Q: What are the target and the starting binder?

A: The target is a carboxymuconolactone decarboxylase family protein from Actinomycetes: MPPCAHSAAPDAGPGTPDRPITSTTISLVQLRAGQIVGSTYLAILHAGNLRTAGESEERIAAVATWRDAPYFTDAERAALALVEAVLRPGGAG

The binder is a 90-residue minibinder: MSLKEQLKKLKDMIIEEFLNIMRAHAEAMKEKIKHGKDLKEDLKITKRRLKQLKYNLKRVKNPKYKKEAKKLIKEFKKLIKELEKIIKKQ

Predicted structure:
Amino acid sequence: MPPCAHSAAPDAGPGTPDRPITSTTISLVQLRAGQIVGSTYLAILHAGNLRTAGESEERIAAVATWRDAPYFTDAERAALALVEAVLRPGGAG
Amino acid sequence: MSLKEQLKKLKDMIIEEFLNIMRAHAEAMKEKIKHGKDLKEDLKITKRRLKQLKYNLKRVKNPKYKKEAKKLIKEFKKLIKELEKIIKKQ
């Protein structure tokens, strides 16, 4: 078991819970908003922005079904839940 | 700033973006009506987006956004009547 000099253990660091919402999270929200509104232009635009930022096609495609996908942080999931709560996809029944 | 506060700001951003999308749609329709062609899909989309405005208006509590939403609903209804009139003559 030698990998010797593991760096000093990361400590708890600064206070953990107040991470800023990232530009990636905003783009995920914007993509979801475009999907809910039904704007093909905005969906393509924001998917493209995510792609240019290095996001995988799996992650981009999963935005529409984010609840069942393993690709999103808790902060991203909270943001995606918020856009749906605010804009509500039609027709739940 | 806490995550809760950031999500509150995000909620306002989402509402503003939604209203901006709807305003942009209304402005685009005003221009497309001048040309008078291929408007059947635009009518369908405009009707769908009016339904979205009405649905979301019920849930918007901020008076500024509610006022903007009501203004847009009136504009969309006017645009729909105009679109239907033009399409009927085609």

Q: Where do they meet?

A: Binder helix 1 lies along a hydrophobic patch that includes target V29, A79, L82, V86 and L87, while helix 2 reaches target I36 and V37. All structures and outcomes here are computed, so they are plausible but unverified by measurement.

Q: Say whether the binder swap R59E hurts or helps binding.

A: Neither, by prediction. On helix 2, R59 only grazes target A85 and R88. Glutamate forms a salt bridge with R88, but to no clear benefit, so the start remains the running best.

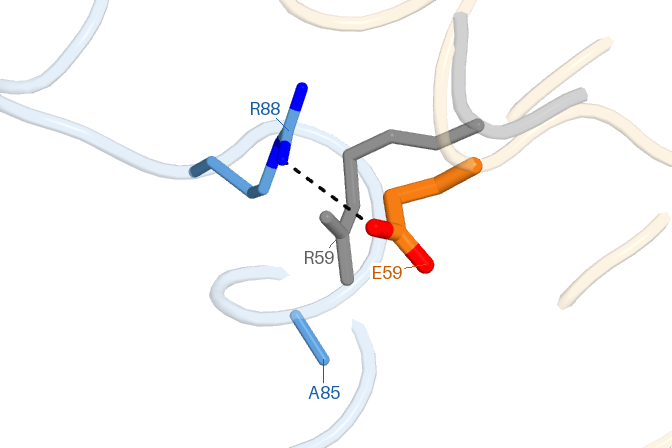
R59E beside target A85 and R88, with the old side chain gray, the new one orange and target residues blue. In every panel, a dashed line is a polar contact in that particular model; some don't hold up in repeat predictions, and the text doesn't count them.

Q: What's L10V likely to do to binding?

A: Likely nothing. On helix 1, L10 nestles against target I21, V29, A79 and L82. The shorter valine loses A79 but keeps the rest, apparently enough hydrophobic contact.

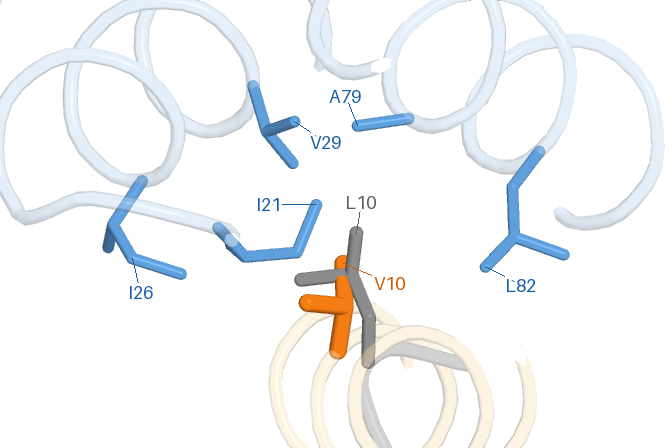
L10V among target I21, V29, A79 and L82.

Q: Does the S2A mutant outperform the running best?

A: No, they are predicted to perform alike. In the binder's opening loop, serine brushes target D18 and alanine brushes target P17, so little seems at stake.

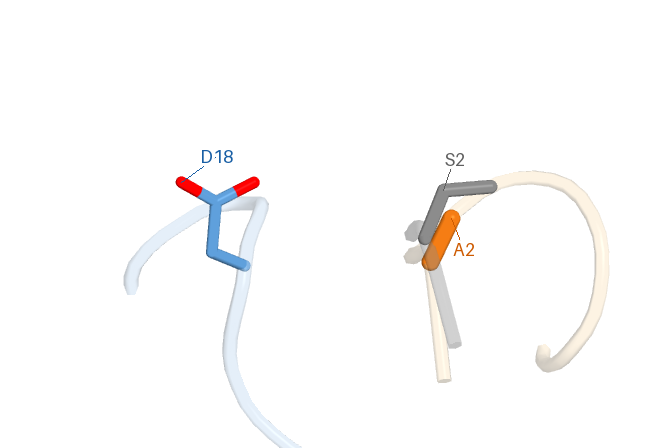
S2A near target D18.

Q: Does Q52Y hurt or help?

A: It hurts, in the prediction. On helix 2, Q52 touches target V37 and hydrogen-bonds to the backbone of I36 and V37. Tyrosine still touches V37 but loses that residue's hydrogen bond, perhaps because its ring fits awkwardly.

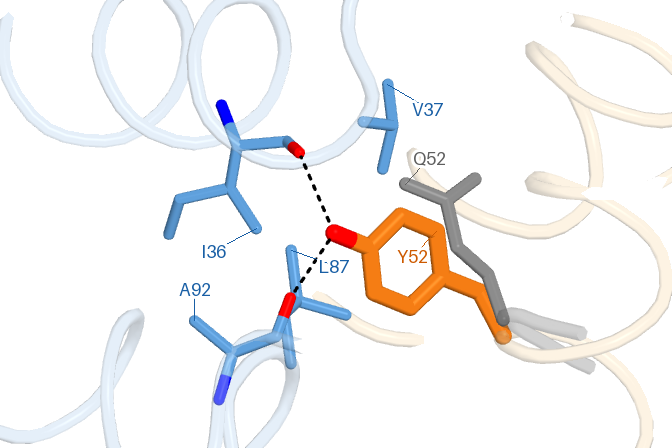
Q52Y with target I36, V37 and L87.

Q: What's L10N likely to do?

A: It is expected to diminish binding sharply. The mutant has no reliably predicted placement, so its contacts are unknown. Presumably a polar amide is a poor partner for the hydrophobic target residues around leucine.

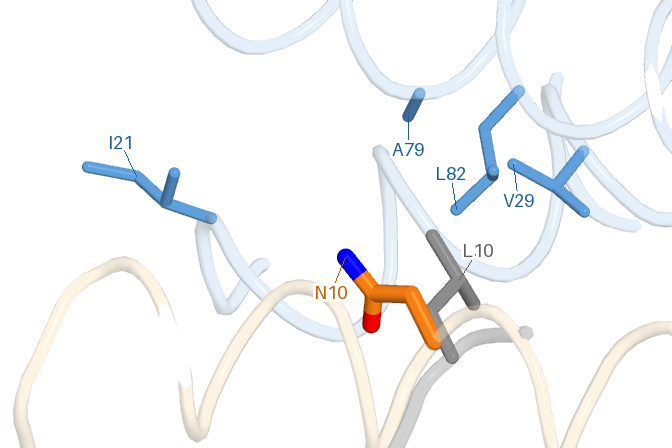
L10N with target I21, V29, A79 and L82.

Q: Does K11W outperform the running best?

A: No, it is predicted to underperform. Lysine and tryptophan alike lie against target L82 and V86 from helix 1, so the large ring finds no new partner. Binder Q52 also loses its backbone hydrogen bonds, which may contribute.

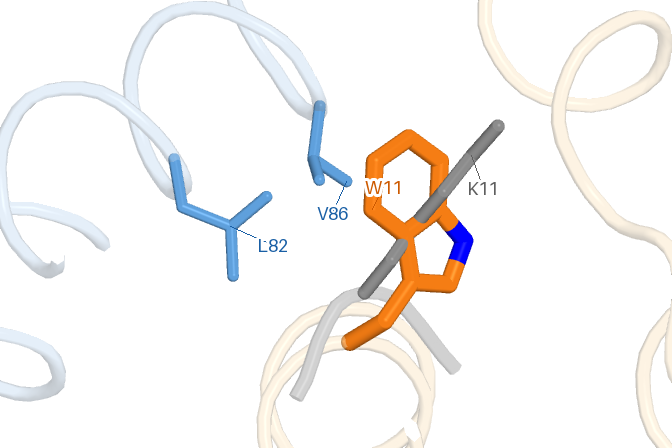
K11W against target L82 and V86.

Q: Say whether L10D hurts or helps.

A: It hurts predicted binding. Aspartate keeps target I21 and forms a salt bridge with R19, but gives up V29, A79 and L82. The ion pair seems unable to repay the lost hydrophobic contact.

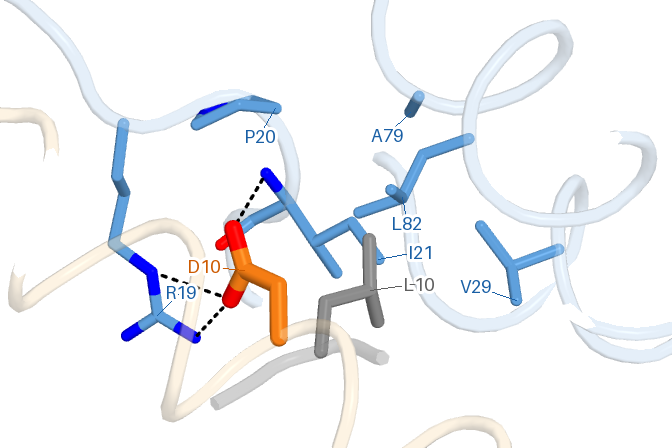
L10D with target R19, I21, V29, A79 and L82.

Q: What's the likely effect of Q52K?

A: It is predicted to diminish binding. Lysine keeps the hydrogen bond to target I36 but loses glutamine's hold on V37. A charged tip may be a poor match for that nonpolar neighbor.

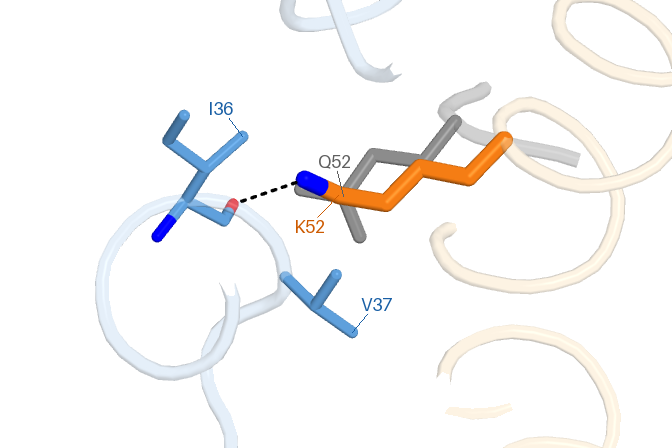
Q52K beside target I36 and V37.

Q: Does F18M outperform the running best?

A: No, their predicted binding is similar. On helix 1, F18 spans target V37 and L87, while methionine keeps only L87. Binder I21 picks up target V37 and S39, possibly compensating.

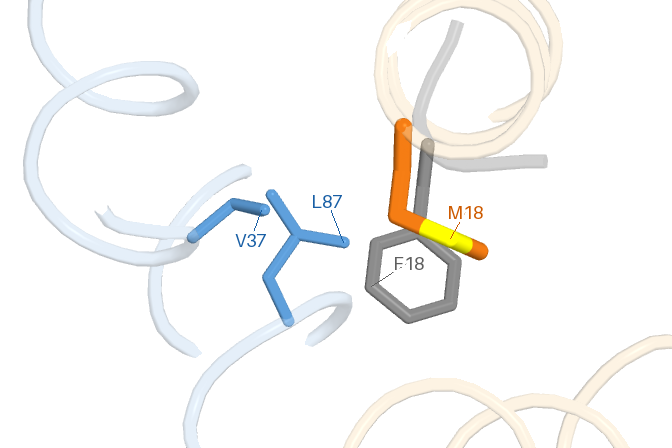
F18M with target V37 and L87.

Q: Does Q52W hurt or help?

A: It is predicted to hurt. Tryptophan rests against target I36 and V37 and hydrogen-bonds to the L87 backbone, but glutamine's original hydrogen bonds are gone. As with tyrosine, bulk may be the problem.

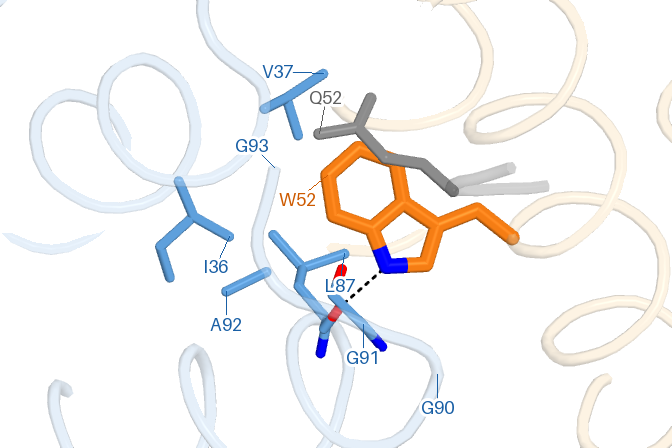
Q52W with target I36, V37 and L87.

Q: What's R49I likely to do?

A: It is expected to diminish binding greatly. On helix 2, R49 only skims target V37, G38 and S39, and isoleucine skims V37. Binder Q6 and Q52 lose hydrogen bonds to target R19 and V37 respectively, but the contacts don't explain so large a drop.

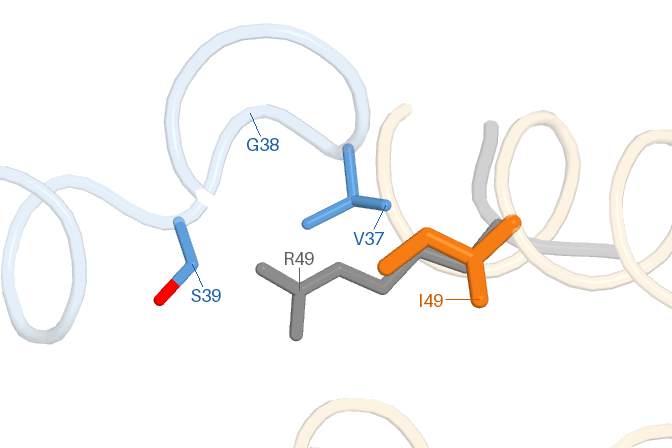
R49I near target V37, G38 and S39.

Q: Does I21L outperform the running best?

A: Yes, it is predicted to outperform, and becomes the running best. On helix 1, binder I21 touches only target L42, while leucine also reaches V37 and S39. Branching farther from the backbone probably suits this surface, and leucine favors a helix too.

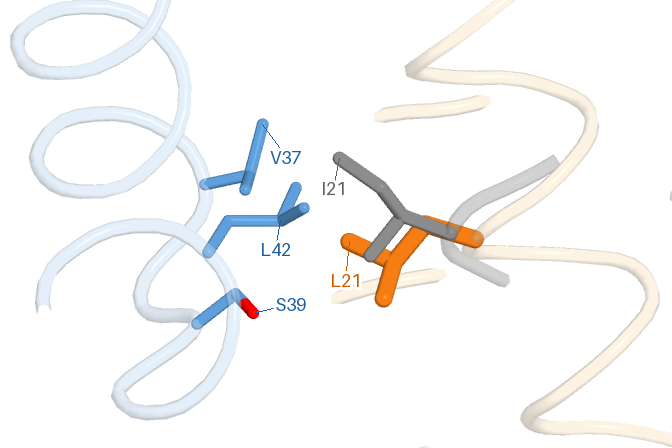
Binder swap I21L with target V37, S39 and L42.

Q: Say whether R49S hurts or helps.

A: It hurts badly, by prediction. In the new running best, R49 hydrogen-bonds to the backbone of target G38. Serine makes no lasting contact, probably being too short to reach.

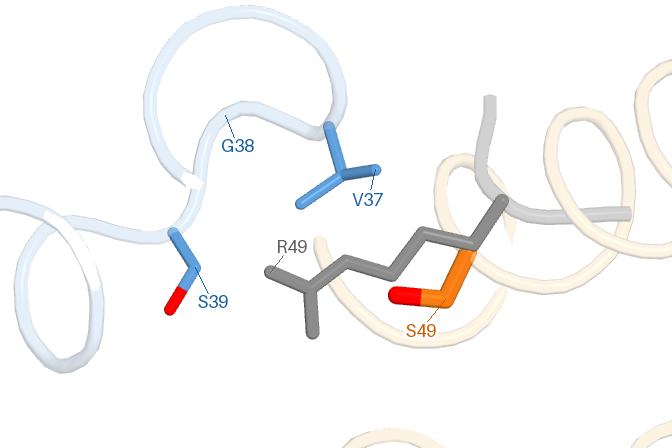
R49S near target V37, G38 and S39.

Q: What's Q52I likely to do?

A: It is predicted to enhance binding, so it joins I21L in the running best. Glutamine's remaining hydrogen bond, to target V37, gives way to hydrophobic contact with V37, L87 and P89. A compact, branched side chain seems to fit where rings and lysine do not.

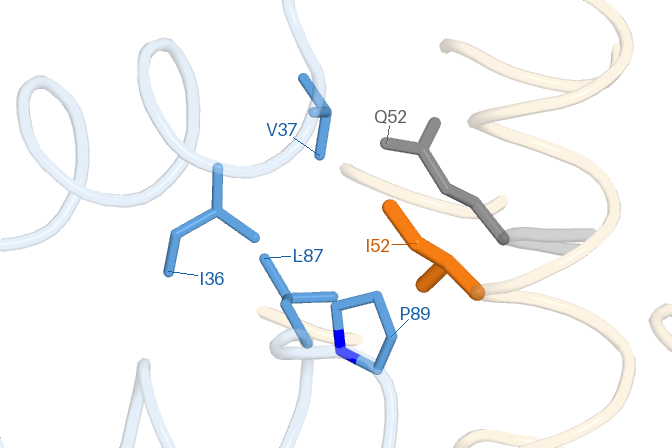
Q52I among target I36, V37, L87 and P89.

Q: Does N56E outperform the running best?

A: No, they are modelled as performing alike. On helix 2, asparagine grazes target V86 and L87, while glutamate settles against V86. Binder Y55 gains contacts, but I52 loses target P89, so the changes may cancel.

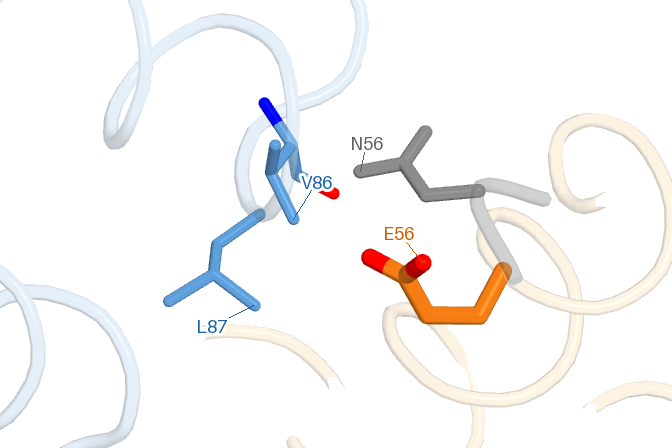
N56E beside target V86 and L87, with the old binder laid onto the new pose.

Q: Does R49F hurt or help?

A: It hurts, according to the prediction. R49 now hydrogen-bonds to the backbone of target V37 and G38. Phenylalanine leans on V37 but cannot make those bonds, a limitation it shares with isoleucine.

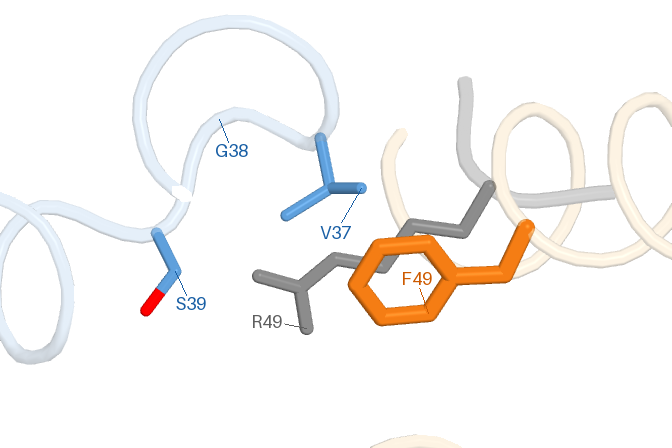
R49F near target V37, G38 and S39.

Q: What's R59E likely to do in the present running best?

A: Likely nothing. Arginine and glutamate each just brush target A85, and the earlier salt bridge is absent. This position appears peripheral.

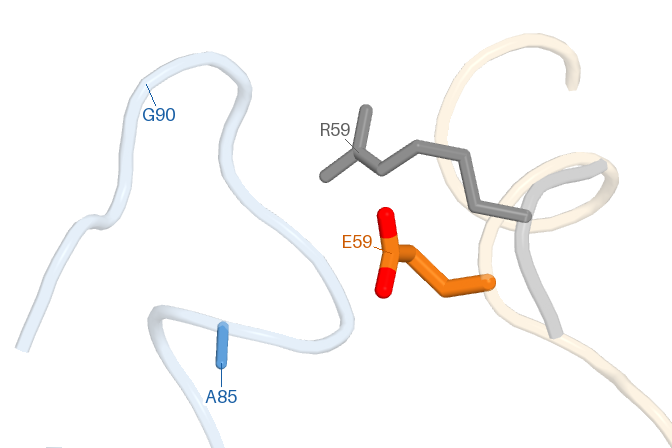
R59E near target A85 and G90.

Q: Does I52Y outperform the running best?

A: No, it is predicted to fall far behind. Tyrosine keeps target V37 but loses L87 and P89, while binder R48 and R49 lose hydrogen bonds to target I36 and V37. The ring may disturb the fit of helix 2.

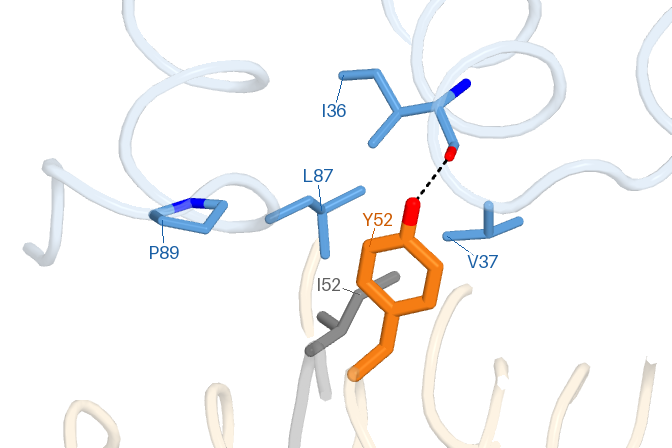
I52Y with target I36, V37, L87 and P89.

Q: Say whether F18Y hurts or helps.

A: It hurts predicted binding severely. Tyrosine touches target V37 and L87 as phenylalanine does, but binder R49 loses its backbone hydrogen bonds and L7 loses target L82. The added hydroxyl may sit poorly in these nonpolar surroundings, which accept methionine.

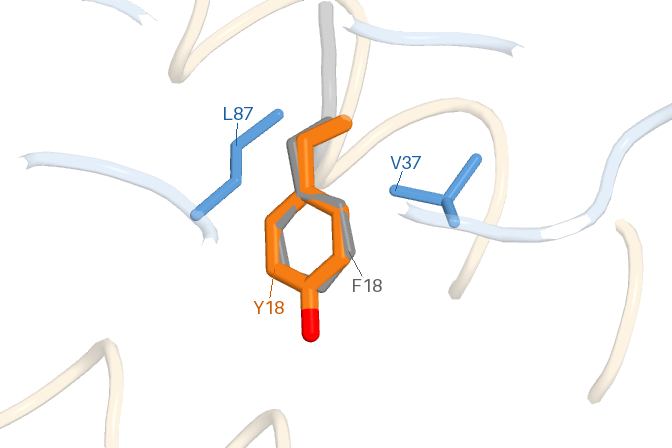
F18Y with target V37 and L87.

Q: Which design is best overall?

A: The one carrying I21L+Q52I, predicted to bind far better than the start, with a confidently modelled interface: MSLKEQLKKLKDMIIEEFLNLMRAHAEAMKEKIKHGKDLKEDLKITKRRLKILKYNLKRVKNPKYKKEAKKLIKEFKKLIKELEKIIKKQ

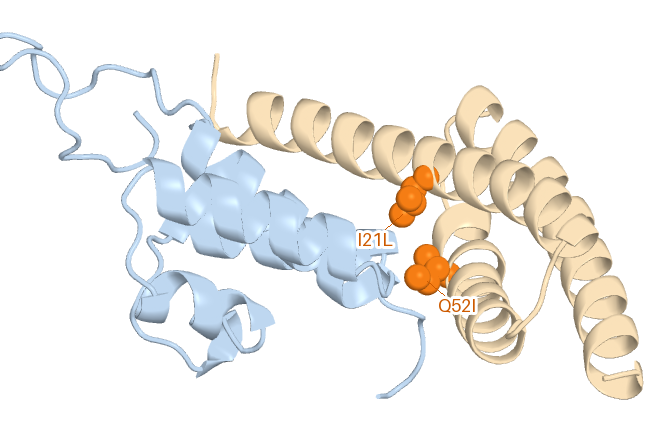
The final complex, with the target pale blue, the binder pale orange and the changed side chains as orange spheres.

Q: What does this target want from a binder?

A: The predictions favor a hydrophobic face on helix 1, where binder L7, L10 and I14 cover the patch around target V29, A79, L82 and V86, though only position 10 is varied here. It accepts leucine or valine. Binder position 18 suits phenylalanine or methionine beside target L87, position 21 favors leucine against target V37 and L42, and position 52 favors isoleucine among target V37, L87 and P89.

Hydrogen bonds to the target's backbone border this core, from binder Q6 to target R19 and I21, and from binder R48 and R49 to target Q35 through G38. Arginine beats every replacement tried at 49, whereas binder positions 2, 56 and 59 tolerate the swaps tried.

The predictions disfavor polar or charged side chains at binder position 10, tryptophan at 11, tyrosine at 18, large rings or lysine at 52, and giving up the arginine at 49.